User: The target is the bacterial ethanolamine utilization protein EutM.

Target sequence: MSEALGMVETKGLVGAIEAADAMVKAANVELVGYEKIGSGLVTVLVRGDVGAIKAATDAGAAAARKVGEVVSIHVIPRPHVDVEKMLPKIK

Starting minibinder: DDEIEEYEAALATLRRIFRTIDRRIARLEEDGDDEEAERWRRIRASFAVLFEWLLEQLEEERRR

The predicted pose of the binder on its target:
């Protein structure tokens, strides 16, 4: 049983942090971490039930847009096992 | 320069978030909702890990 993965990509850390805050307030999701991909782009990663992930990413993107630019939003309902190797490690 | 400012803004954002989470935990404890309070403590810990990492990045940049 694999959890869904949600991603909100922003320009800059502030937008990513605001997205993360809104995500955890909006739904029962777990923060997996942050990925800085380059050129100032930051992706926030969350895990949880697919319904929770959809609600969280909607809320996170909305919050991030209030302080900056949201570049992309992705929901992966059943991520491949190899995706686990790429995730940042936050307890 | 731009990286220092970004780290400083991120840290300020997290300080505000910590204050909000701490108030939520206090209310949950007053209400006896210890299970939900513990969930928010775990969330706070996740943000604290990022906070510490950002402090390290900022200090490293300032030494340049």

Reply: All structures and outcomes here are model predictions, so experiments might show something different.

User: What do A10K and S46K do to the binder?

Reply: The predicted effect is strongly negative. In the parent sequence, A10 rests against target L13 and S46 against target L31. Long, charged lysines may suit these nonpolar spots poorly, but the variant has no reliable placement to confirm that.

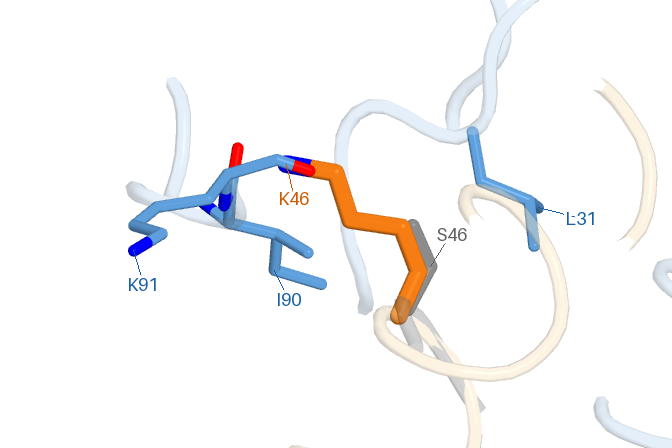
S46K overlaid on the parent pose, with the old side chain gray, the new one orange, and target L31, I90 and K91 blue. Each close-up shows one of several predicted models, with close polar atoms joined by dashes; the text follows the consensus of the predictions, so the two can differ.

User: What about T20I with A26E?

Reply: This variant ranks far lower, and its position on the target is uncertain. T20 only grazes target K25 and A26 has no consistent partner, so the old contacts don't explain the drop.

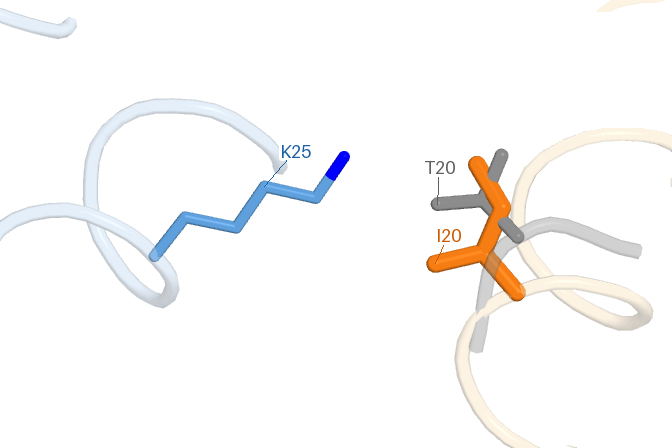
T20I beside target K25.

User: And E6Q with L50V?

Reply: The modelled interaction gets much weaker, leaving no dependable pose. E6 touches target L13 and hydrogen-bonds to its backbone, while L50 meets target I17 and Y34. Valine may lack the reach, though either substitution could be responsible.

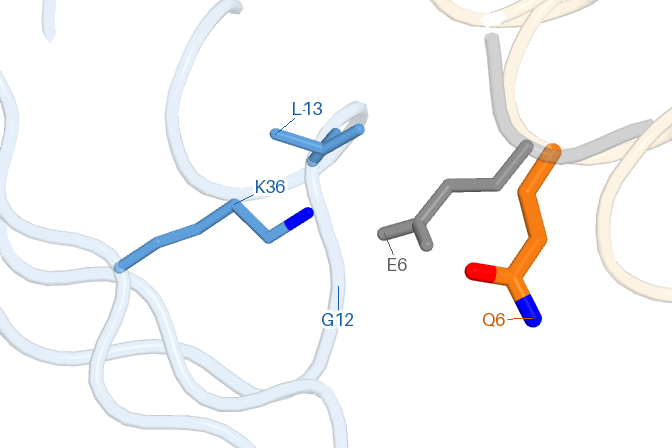
E6Q near target G12, L13 and K36.

User: How does R39L fare alone?

Reply: It is computed to be highly unfavorable. On the binder's second helix, R39 hydrogen-bonds to target N28 and the backbone of target A27. Leucine's side chain cannot donate such bonds and keeps no stable contact, which probably explains the loss.

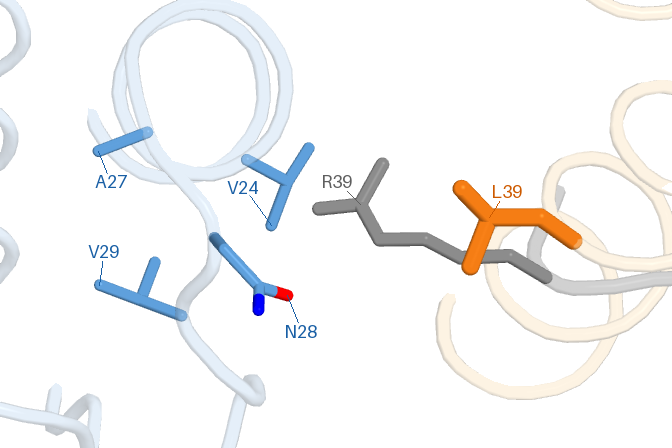
R39L with target V24, A27, N28 and V29.

User: What happens with T13V and S46V?

Reply: The modelled interaction gets stronger, and this becomes the parent sequence. V13 keeps threonine's contacts with target I17 and E18. V46 retains target L31 and adds I90, although binder A10 loosens from target L13. Replacing polar groups beside hydrophobic residues plausibly helps, but neither substitution is isolated.

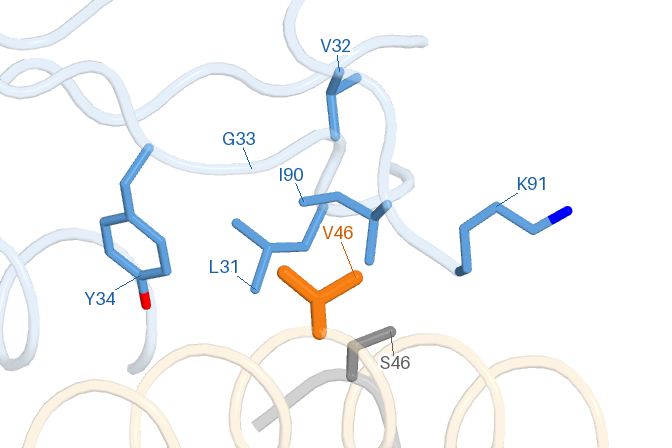
S46V among target L31, V32, Y34 and I90.

User: How about R42L and L54V?

Reply: Together they rank far lower. L42 loses arginine's salt bridge to target E30, whereas position 54 only brushes target L13 before and after. The missing charge pair is a possible cause.

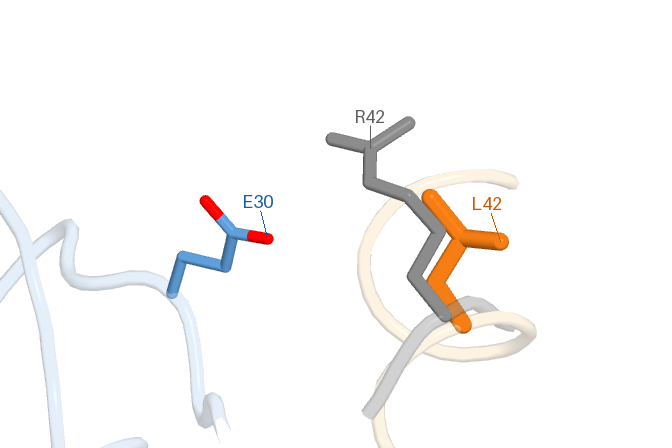
R42L beside target E30.

User: What comes of I17V with L50F?

Reply: The predicted effect is about neutral, so neither is kept. Binder V17 still meets target D21, and F50 adds target L13 to leucine's partners, I17 and Y34. Extra contact brings no evident benefit here.

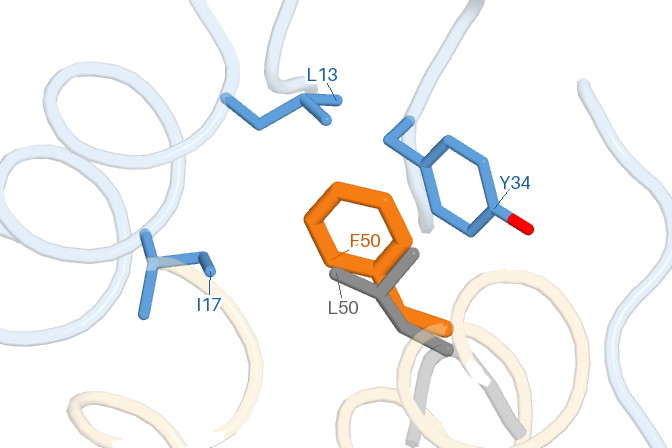
L50F with target L13, I17 and Y34.

User: How do A10L and F47M turn out?

Reply: They are computed to be very unfavorable. In the parent sequence, A10 sits just within reach of target L13, V14 and I17, and F47 lies against target A20, L31 and Y34. Leucine might crowd the first spot, or flexible methionine might fill the second less well than a ring, but the variant's placement is too uncertain to tell.

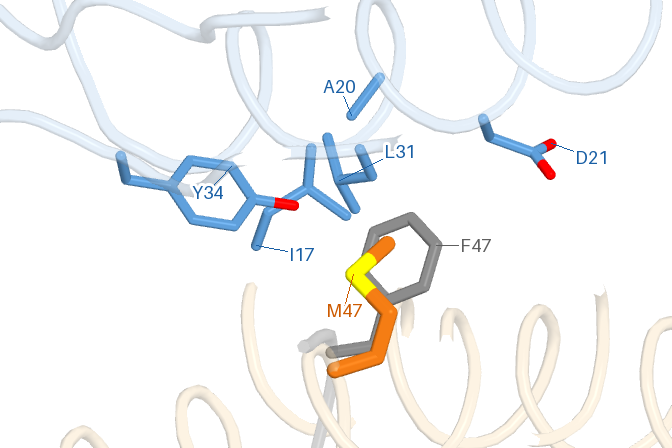
F47M overlaid on the parent pose, with target I17, A20, D21, L31 and Y34.

User: And I17V with T20E?

Reply: This pair is computed to be favorable, and both enter the parent sequence. On the binder's first helix, V17 preserves the contact with target D21. Where T20 hardly reaches target K25, E20 forms a salt bridge with it. That attraction may outweigh repulsion from nearby D21, though valine could also contribute.

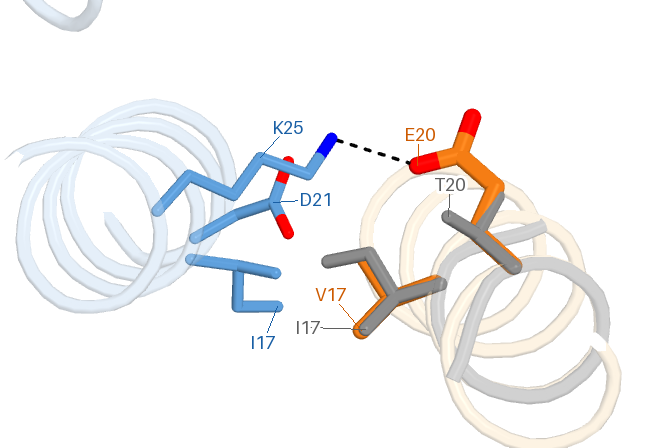
I17V and T20E facing target I17, D21 and K25.

User: What if V17I and V46S restore two starting residues?

Reply: The variant ranks lower. Either side chain at binder position 17 touches target D21, but S46 keeps target L31 while losing I90, and binder W53 loses target K36. Reduced nonpolar packing may be the cost.

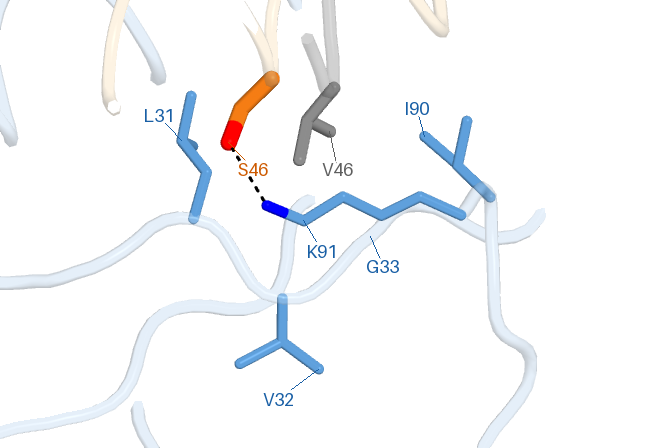
V46S beside target L31, V32 and I90.

User: What is the effect of V17P and R39K?

Reply: The modelled interaction gets far weaker. P17 touches target D21 as valine does, but proline may distort the binder's first helix. K39 keeps a hydrogen bond to target N28 yet loses arginine's bonds to the target V24 and V29 backbones and its packing against N28 and E30. Lysine's single amino group may be unable to bridge as many partners, though the two effects cannot be separated.

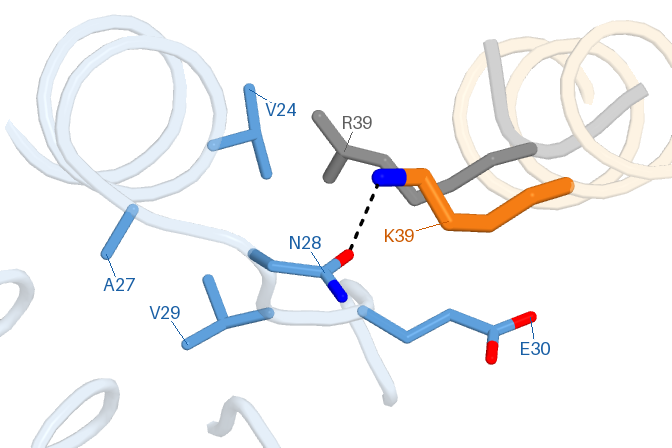
R39K with target V24, N28, V29 and E30.

User: And V46S with V49A?

Reply: The predicted effect is negative. S46 still reaches target L31 and I90, A49 loses valine's faint contact with target Y34, and binder R42 loses its salt bridge to target E30. Both variants restoring serine fall back, suggesting a preference for valine, although each carries another substitution.

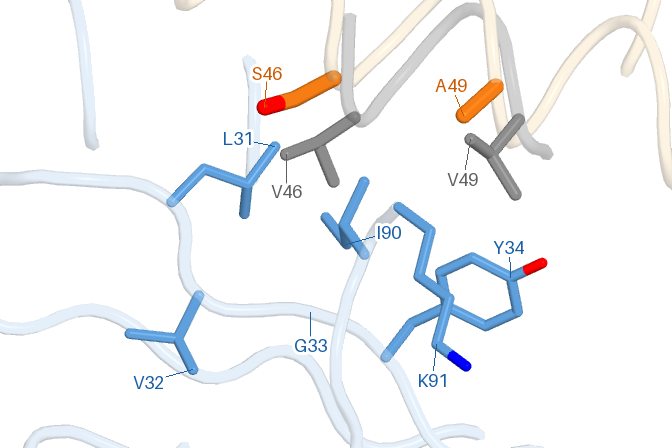
V46S and V49A near target L31, Y34 and I90.

User: What do R42H and F47Y do?

Reply: They make the modelled interaction much weaker. H42 gives up the salt bridge to target E30. Y47 keeps phenylalanine's contacts with target A20 and L31, adding Y34 and a hydrogen bond to the D21 backbone. However, binder V17 and W40 lose target D21 and K25, respectively. These losses may outweigh the gains.

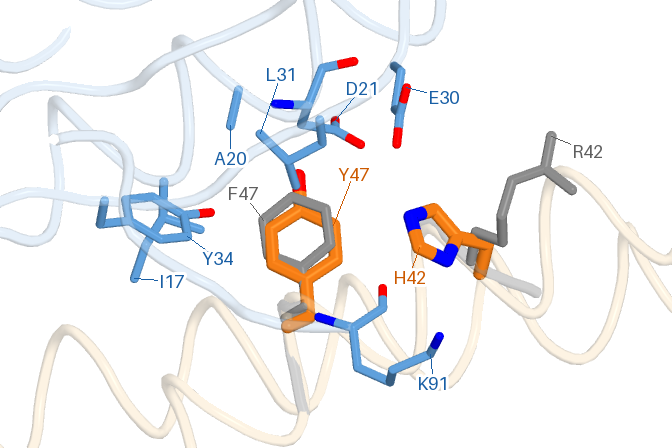
F47Y and R42H with target A20, D21, E30, L31 and Y34.

User: What about F47H alone?

Reply: It ranks higher and joins the parent sequence. H47 gives up phenylalanine's contact with target A20, stays against target L31 and hydrogen-bonds to target Y34. A compact polar ring seems to suit this spot, offering both packing and a partner for the tyrosine hydroxyl.

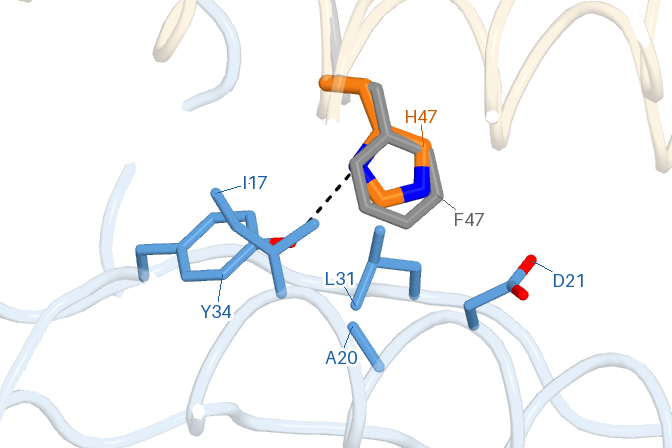
F47H among target A20, L31 and Y34.

User: How do A10G and W53Y compare?

Reply: The ranking hardly moves, and the parent sequence stays. Position 10 only skims target V14 and I17 either way, while Y53 has less contact than tryptophan with target K36. New packing of binder V13 against target V14 may compensate.

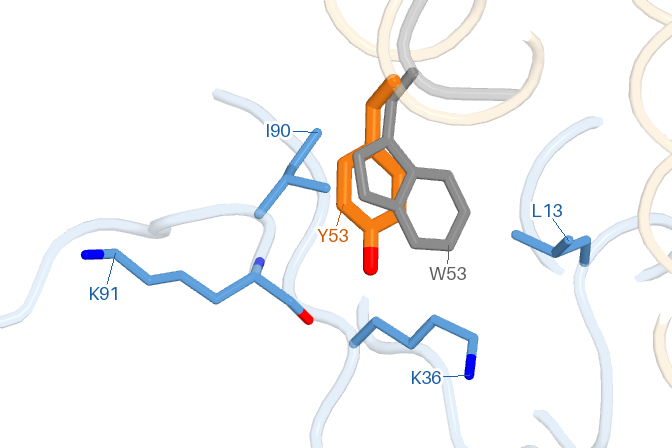
W53Y near target L13, K36 and I90.

User: And E6M?

Reply: It is computed to be roughly neutral and is not carried forward. Methionine still lies against target L13 but loses glutamate's hydrogen bond to its backbone. That bond appears dispensable, or is offset by new contacts such as binder A10 with target L13.

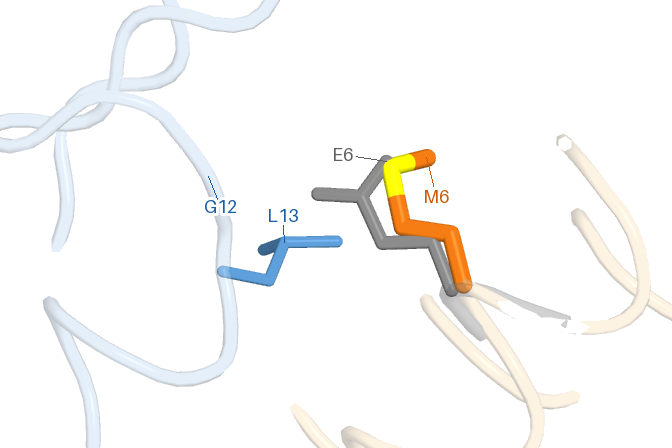
E6M beside target G12 and L13.

User: What happens with L14S and V46M?

Reply: The predicted effect is sharply negative. S14 retains little of leucine's contact with target I17. Position 46 shifts from target L31 and V32 to V24, E30 and L31, and binder R39 loses a hydrogen bond to the target V24 backbone. Lost hydrophobic cover, crowding by methionine, or both could be responsible.

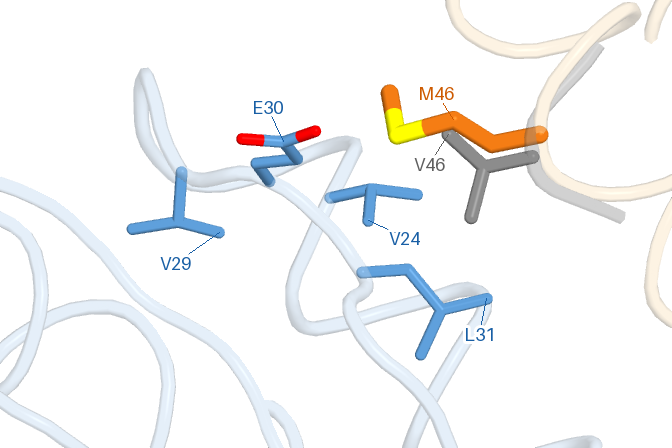
V46M with target V24, V29, E30 and L31, the parent overlaid on the variant's pose.

User: Does L54M change anything?

Reply: The modelled interaction is about as strong, so leucine stays. Methionine turns a glancing contact with target L13 into fuller packing, which apparently adds little.

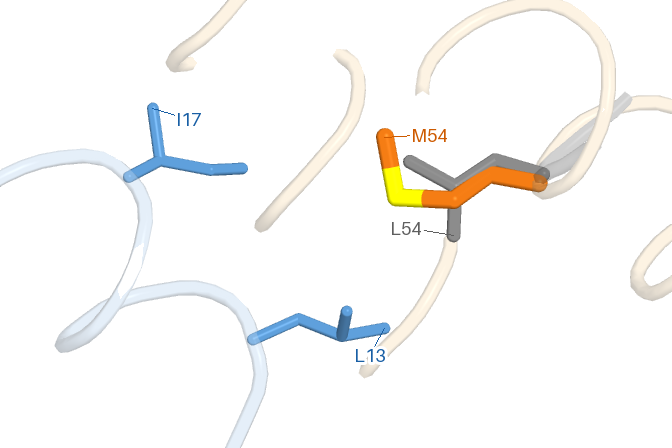
L54M near target L13 and I17.

User: And R39F with H47W?

Reply: This variant ranks far lower. F39 lies against target V29 and E30 but lacks arginine's hydrogen bonds to target N28 and the V24 and V29 backbones. W47 meets target I17, A20 and L31 but loses the bond to Y34. Aromatic bulk seems a poor replacement for these polar links.

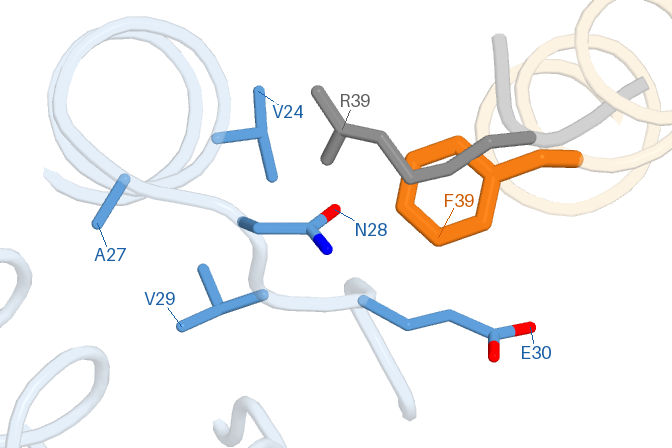
R39F among target V24, N28, V29 and E30.

User: Which design is best overall, and what does this target want?

Reply: The design carrying T13V, I17V, T20E, S46V and F47H ranks far higher than the start, with a confidently predicted interface.

Its sequence: DDEIEEYEAALAVLRRVFREIDRRIARLEEDGDDEEAERWRRIRAVHAVLFEWLLEQLEEERRR

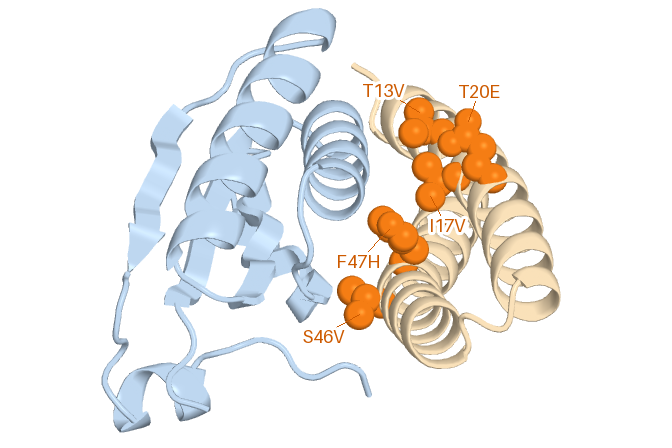
The whole complex, with the target pale blue, the binder pale orange and substituted side chains as orange spheres.

The predictions favor hydrophobic packing supported by specific polar links. Binder V13, L14 and L50 cover target I17, while I43 and V46 cover target L31. The clearest evidence supports arginine at binder position 39, bonding to target N28 and nearby backbone, and histidine at 47, bonding to target Y34. Paired substitutions suggest a compact nonpolar residue at 46, an acid at 20 facing target K25, and arginine at 42 facing target E30.

The predictions disfavor removing the hydrogen bonds at 39 and, less certainly, placing lysines against the target's leucines, putting proline in the first helix or shortening binder L14 and L50. Additional packing around target L13 brings no clear predicted gain.